# Side-chain replacements in a minibinder against a fatty acid biosynthesis regulator

A methionine on a loop, beside β-strands bearing both hydrophobic and charged side chains, marked the site on this target, a fatty acid biosynthesis transcriptional regulator from Eubacteriales.

Target sequence: MVRTEKKRSRQERLVREIGKNPFLKDDELAKRLKVSVATVRLDRTELGIGEYRERVRDVAKTKANGVNDCGEVLDFNMYHDGISVLNTLDAAVFDGGTVIKGQAMYGYAENLAMSVINARSALVRVANIKYLKEVHRGDRLVAKYEVMRIKNNEYVVWVRIKKDMTEMFRAKFNLSVMDERDS

The 70-residue binder met the site with its first two helices.

Starting sequence: MIERLQKRAKRYFAYGASADELPGLLGAVKWLYEDTKDERYDKLAKIVGIEAAEEAKKAKEREKKEKKNN

This is the structural model for those sequences.
Amino acid sequence: MVRTEKKRSRQERLVREIGKNPFLKDDELAKRLKVSVATVRLDRTELGIGEYRERVRDVAKTKANGVNDCGEVLDFNMYHDGISVLNTLDAAVFDGGTVIKGQAMYGYAENLAMSVINARSALVRVANIKYLKEVHRGDRLVAKYEVMRIKNNEYVVWVRIKKDMTEMFRAKFNLSVMDERDS
Amino acid sequence: MIERLQKRAKRYFAYGASADELPGLLGAVKWLYEDTKDERYDKLAKIVGIEAAEEAKKAKEREKKEKKNN
């Protein structure tokens, strides 16, 4: 019991440290957590967190592939939370109007959820979506996304999107990160 | 999070912000105050709101000057 709580506490600190700086190497993490490098590697493996070079590669791909299509990231703590201003100027809208299609709103939310768990490939097992109010192209949106649970390779991420403090959209994702990213 | 948002605000103030950057930051900081009740977010929102209003005023003045020159 005590050893399990000590392990859980250490793993929570590991996730927090990587979230603050995803470029920390295992030896740097070991020094910060005052454990062996082997312990850090075991914890990362159990948590589904990639090694340093893999994380650097994934951050570069995220910046290149889709998070920038969503606008500006204001703060980001990998594996924990983030807050962004969304760019809706290029969002898909219904013909003859300015109302943003639900698929575009879903796309914003999924991209944010994938980015905060550093997922190159993940299966969306569950998506609980509430399209609360219509959003128009050009609306200034703020998105807040939070990792609510990490268990093995499964992640629960909540995404909430507001316009002027009014909640417009909410998504709750259960994601399974694939065990082998390159195979 | 508050420390990084404070740093971002300082960068916007020092180097200028696009027309949408200050209002977007303001919205995010207001939301974070509502969720946390941490007064540091309320203070930051007030500072960002003042600067956003000043930038809007400067933009209006630039449009007026450009019309006179055209």

All structures and outcomes were computed, and none was measured experimentally.

## Trial 1: E to D at position 34

The binder's E34, on helix 2, rested against the target's M165. The replacement had a neutral predicted influence on binding, and the starting design remained the current lead. D34 still reached M165, although the binder's W31 no longer did, so a shorter acid seemed tolerable.

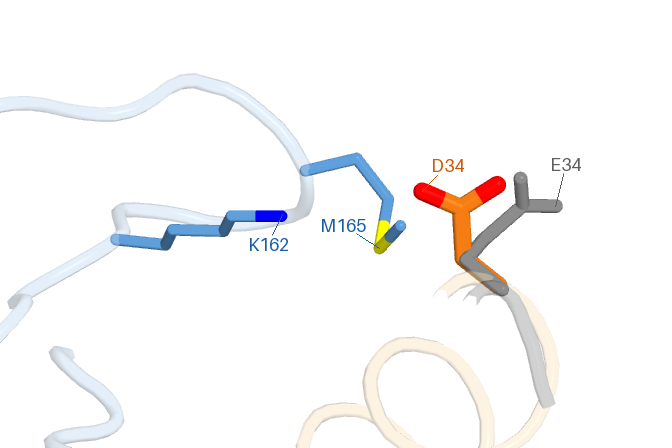
E to D at position 34 near target K162 and M165, with the old side chain gray, the new one orange and target residues blue. Only one of the repeated predictions is pictured each time, with dashes for its possible hydrogen bonds; the text counts only contacts that most of the models share.

## Trial 2: L to R at position 5

L5, on binder helix 1, lay against the target's L74. Arginine was predicted to reduce affinity greatly and was dropped. The variant could not be placed reliably on the target, perhaps because a long, charged side chain disrupted a close fit between leucines.

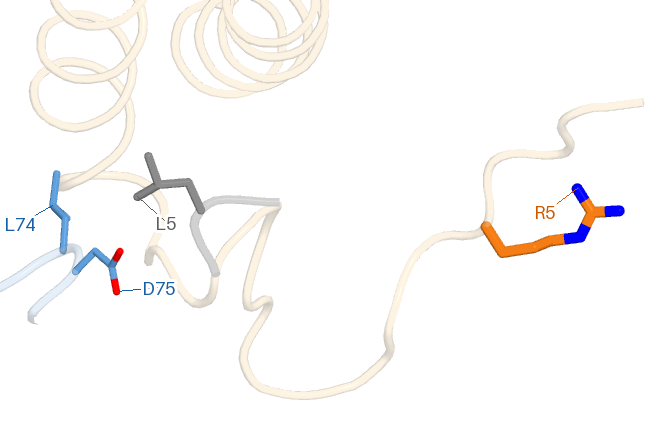
L to R at position 5, overlaid on the earlier pose with target L74 and D75.

## Trial 3: R to N at position 4

The binder's R4 formed a salt bridge with target D75 and a hydrogen bond to the backbone of target F76. With asparagine the modelled complex strengthened, and this became the current lead.

N4 sat against D75 and hydrogen-bonded to it. On helix 2, binder E34 and D35 gained salt bridges to target K162 and R160, respectively. The shorter residue may have let both helices settle more comfortably.

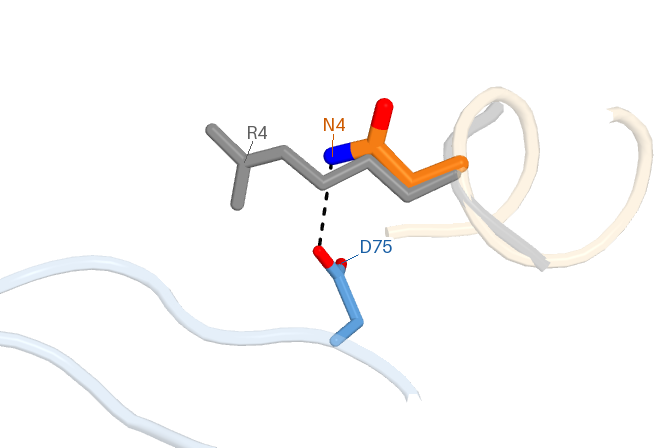
R to N at position 4 beside target D75.

## Trial 4: W to E at position 31 and R to E at position 62

The binder's W31 spread over target V142, A143, K144, R160 and K162, while its R62, on helix 3, made no lasting contact. Together the replacements strongly disfavored predicted binding and were discarded.

No dependable arrangement emerged. Losing the indole was the likelier cause, since even lysine and arginine have hydrocarbon stems that favor a nonpolar cover, but the two replacements were not separated.

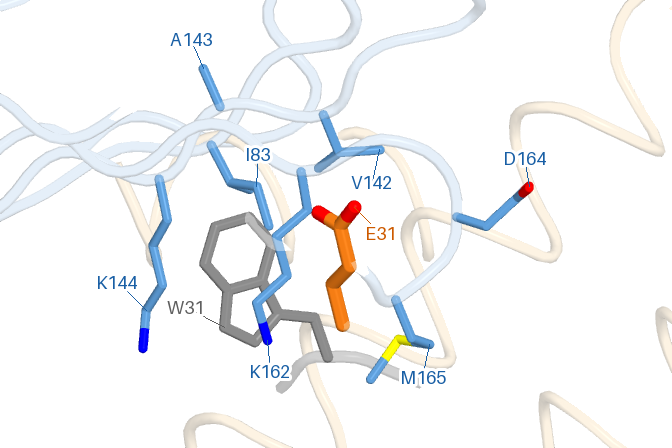
W to E at position 31, overlaid on the earlier pose near target V142, K144, K162 and D164.

## Trial 5: R to L at position 8 and R to A at position 62

The binder's R8 paired with target E72, leaned on L74 and hydrogen-bonded to the backbone of V73 and L74. Binder R62 had no steady partner. The variant enhanced predicted affinity, and both replacements were carried forward.

The binder shifted, with L8 against target L74 and its R11 near target R53, while A62 remained unengaged. Hydrophobic contact at position 8 plausibly outweighed polar bonds that had to compete with water, though neither replacement could be credited alone.

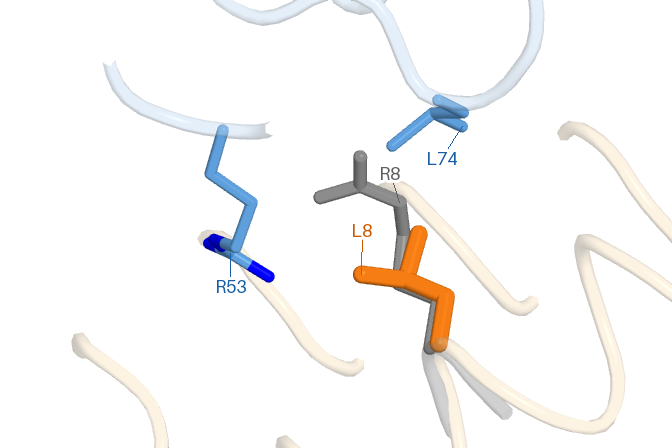
R to L at position 8 with target R53 and L74.

## Trial 6: W to S at position 31

In the current lead, W31 covered target V142, A143, K144, R160, K162 and M165. Owing to this single replacement, the modelled complex weakened sharply, and tryptophan stayed. The variant had no convincing placement, suggesting that a small hydroxyl side chain offered this patch too little nonpolar surface.

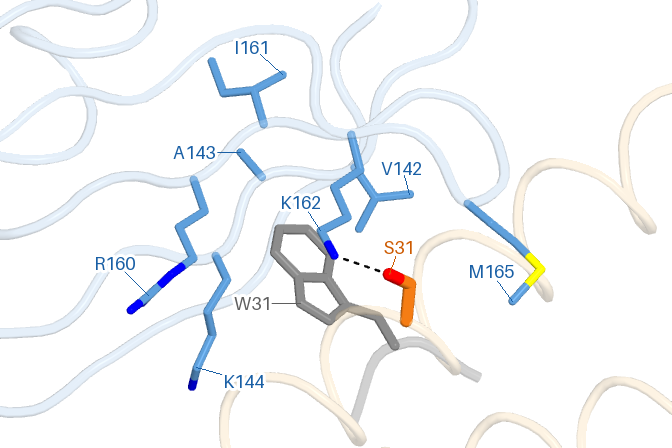
W to S at position 31 among target V142, K144, R160, K162 and M165.

## Trial 7: R to Q at position 11

The binder's R11, on helix 1, sat close to another positive charge, target R53. Glutamine had little influence on predicted binding and was not adopted. The binder moved, and Q11 only grazed R53. Any repulsion between the arginines had apparently cost little.

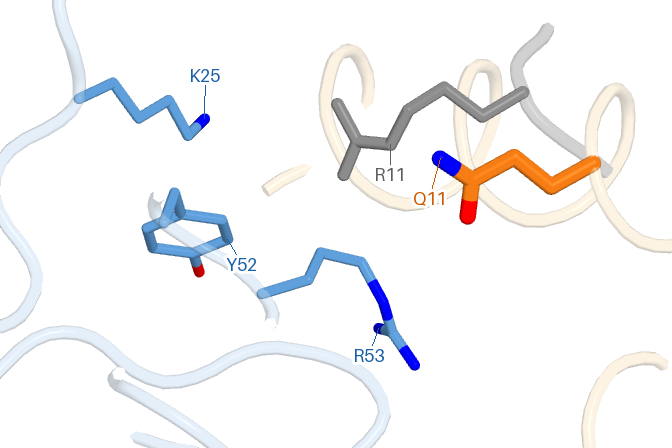
R to Q at position 11 with target K25, Y52 and R53.

## Trial 8: L to N at position 5 and R to E at position 11

Binder L5 touched target L74, and binder R11 neighbored target R53. Predicted affinity fell steeply, so the current lead stood. The complex could not be modelled with confidence, leaving no evidence that E11 paired with R53. Given the earlier result at position 5, loss of the leucine was the main suspect.

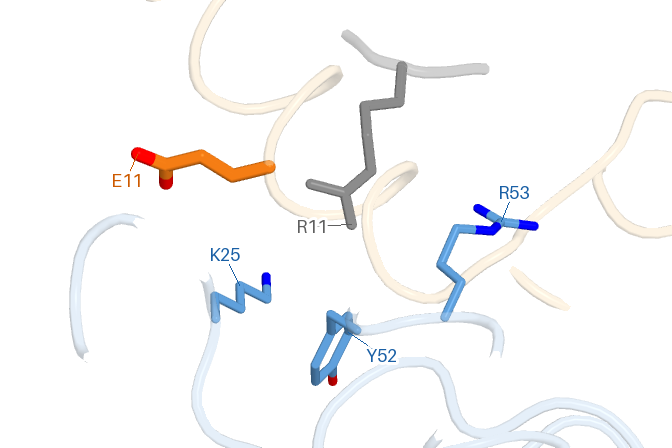
R to E at position 11, overlaid on the earlier pose with target K25, Y52 and R53.

## Trial 9: L to M at position 5 and L to F at position 8

Both binder leucines rested on target L74. With these replacements the computed complex weakened greatly, and neither was kept.

In a shifted pose, M5 and F8 still met L74, and F8 also reached target V73. The contacts did not explain the loss. Shape may have mattered beyond hydrophobicity, since neither a flexible thioether nor a flat ring copies leucine's branched tip.

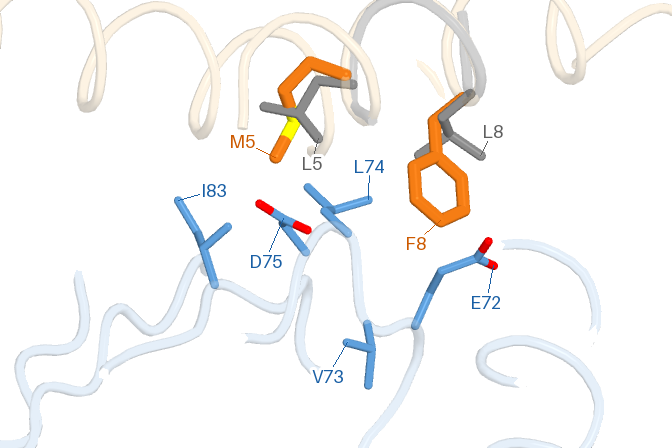
L to M at position 5 and L to F at position 8 around target V73 and L74.

## Trial 10: W to I at position 31

The binder's W31 spanned the patch around target V142, K144, R160, K162 and M165. Isoleucine was roughly neutral for predicted binding, and the current lead kept tryptophan.

I31 held on to V142, K162 and M165 as the binder shifted, bringing its M1 onto target G82 and its R11 away from target R53. Set beside serine, this suggested that the position needed hydrophobic bulk but could do without a ring.

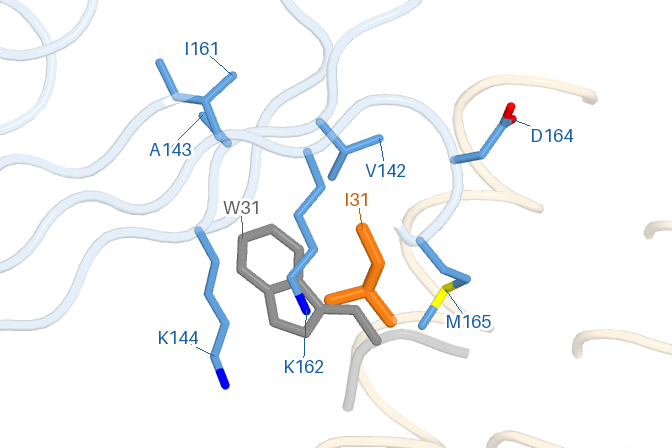
W to I at position 31 with target V142, K144, K162 and M165.

## Trial 11: N to R at position 4

The binder's N4 was hydrogen-bonded to target D75. Restoring arginine reduced predicted affinity, and asparagine stayed.

In a shifted pose, R4 regained its salt bridge to D75 and hydrogen-bonded to target N77 and the F76 backbone. These bonds did not account for the outcome; the cost of ordering and desolvating a long, charged side chain may have exceeded their value.

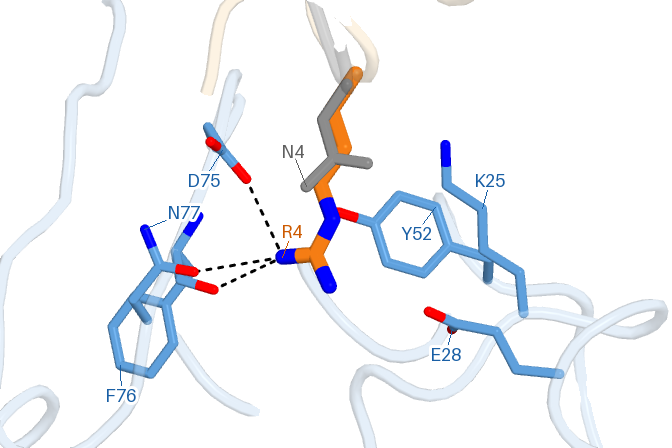
N to R at position 4 near target D75, F76 and N77.

## Trial 12: P to F at position 23

P23, on binder helix 2, lay against R140 in a target loop. Owing to the replacement, the predicted complex strengthened, and the variant became the current lead. F23 met the same arginine in an adjusted pose. With no new partner to explain the gain, relief from proline's backbone constraint was one possibility.

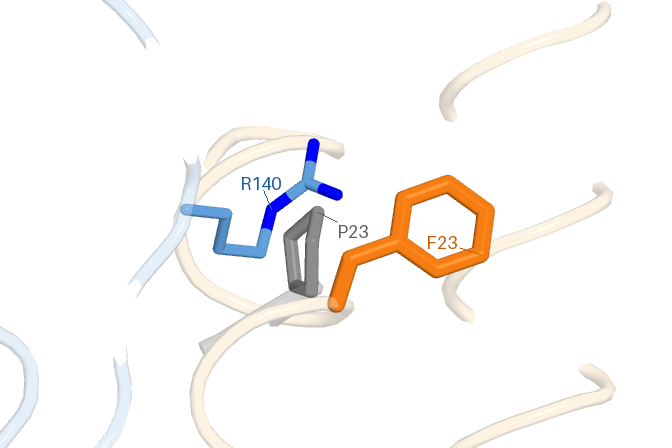
P to F at position 23 beside target R140.

## Trial 13: F to W at position 23 and W to Q at position 31

Binder F23 leaned on target R140, and binder W31 covered target V142, A143, K144, R160 and K162. The pair heavily disfavored predicted binding and was set aside.

W23 stayed on R140, and binder L32 picked up K144, but Q31 touched only target K162 and M165. Glutamine had lost V142, which isoleucine had retained, so position 31 was the likelier cause, though W23 may have contributed.

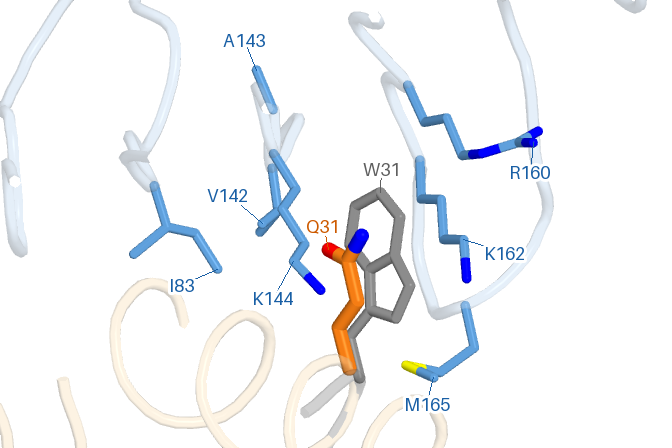
W to Q at position 31 among target V142, K144, R160, K162 and M165.

## Trial 14: L to W at position 5 and L to F at position 25

Binder L5 sat on target L74, while binder L25 only brushed target L74 and V85. The variant had much lower predicted affinity and was not retained.

W5 spread across target L74, D75 and I83, and F25 reached L74. However, binder M1 lost D75 and I83, and binder N4 lost its hydrogen bond. The larger rings seemed to gain contact by displacing their neighbors.

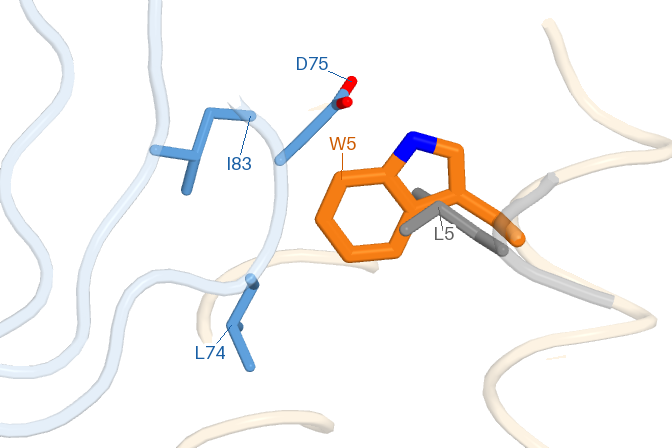
L to W at position 5 with target L74, D75 and I83.

## Trial 15: L to I at position 32

The binder's L32, on helix 2, nestled against target I83. With isoleucine the modelled complex weakened, so leucine remained. I32 still touched I83, but binder M1 no longer did. Moving the branch closer to the backbone probably disturbed the fit around their shared partner.

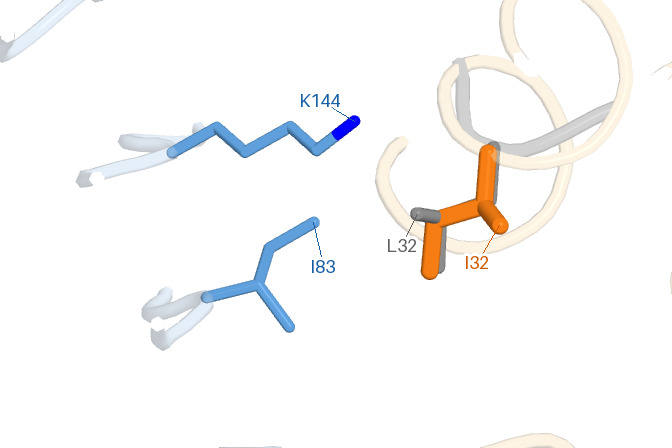
L to I at position 32 with target I83 and K144.

## Trial 16: Y to Q at position 15 and E to H at position 21

Binder Y15 had no persistent contact, and binder E21 lay near the similarly charged target E72. The replacements left predicted binding about the same and were not carried forward. Q15 found no partner and H21 scarcely reached E72. As at position 11, removing a like charge seemed to offer little.

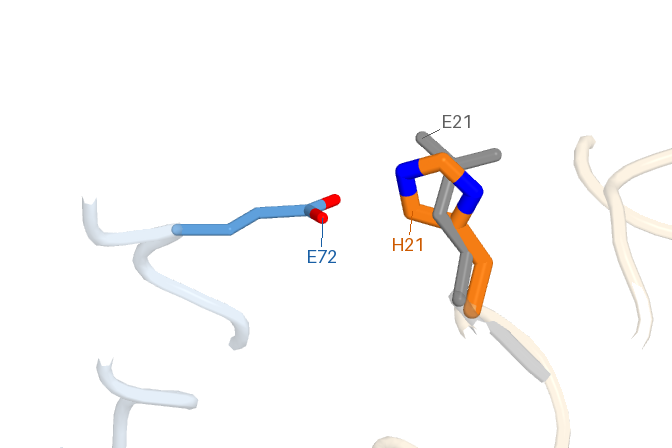
E to H at position 21 beside target E72.

## Trial 17: L to E at position 8

The binder's L8 lay against target L74. Glutamate lowered predicted affinity, and leucine was kept.

E8 formed salt bridges with target R53 and R57 but left L74 and sat near target E72. Binder Y12 lost its hydrogen bond to E72, and binder R11 approached target R57. These costs apparently outweighed the new ion pairs, even though binder L25 now met L74.

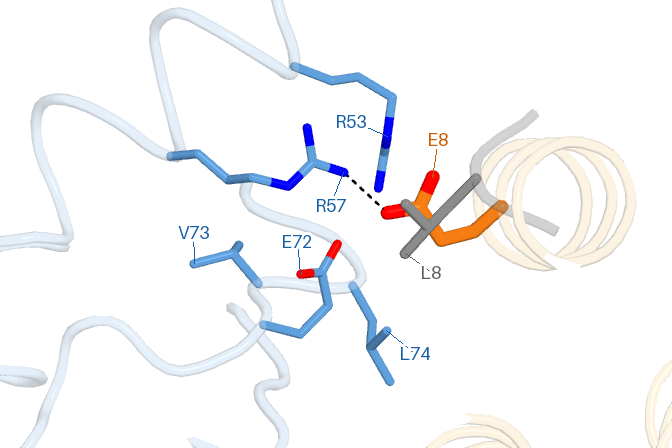
L to E at position 8 among target R53, R57, E72 and L74.

## Trial 18: F to T at position 23

The binder's F23 rested against target R140. With threonine the computed complex held about as well as before, and the current lead was unchanged. T23 also contacted R140, suggesting that the earlier gain owed more to removing proline than to adding a ring.

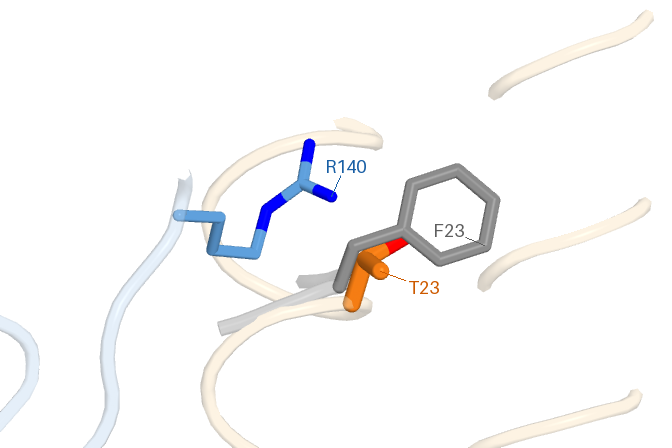
F to T at position 23 beside target R140.

## The final design

The best design came from trial 12 and was predicted to bind far better than the start, with a confidently modelled interface. It carried R to N at position 4, R to L at position 8, P to F at position 23 and R to A at position 62.

Final sequence: MIENLQKLAKRYFAYGASADELFGLLGAVKWLYEDTKDERYDKLAKIVGIEAAEEAKKAKEAEKKEKKNN

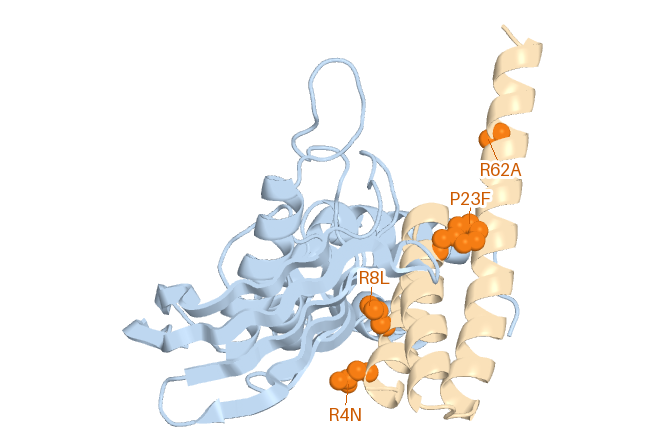
The final complex, with the target pale blue, the binder pale orange and side chains that differ from the start as orange spheres.

## What this target wanted from a binder

On helix 1, the predictions favored leucines at positions 5 and 8 against target L74, and asparagine over arginine at position 4 beside target D75. On helix 2, they favored a substantial hydrophobe, tryptophan or isoleucine, at position 31 over target V142 and K162, and leucine over isoleucine at position 32 against target I83. At position 23, facing target R140, phenylalanine improved on proline and threonine did about as well.

Binder M1 and A28 also covered I83, and binder Y12 hydrogen-bonded to target E72. The binder's acids paired with the target's bases: D20 with R140, E34 with K162, and D35 with K144 and R160. Of these supporting positions, only 34 was varied.

The predictions argued against polar or charged residues at positions 5, 8 and 31, and, from paired replacements only, against large rings around target L74. They gave little reward for relieving peripheral like charges, and favored preserving the hydrophobic fit over trading it for salt bridges.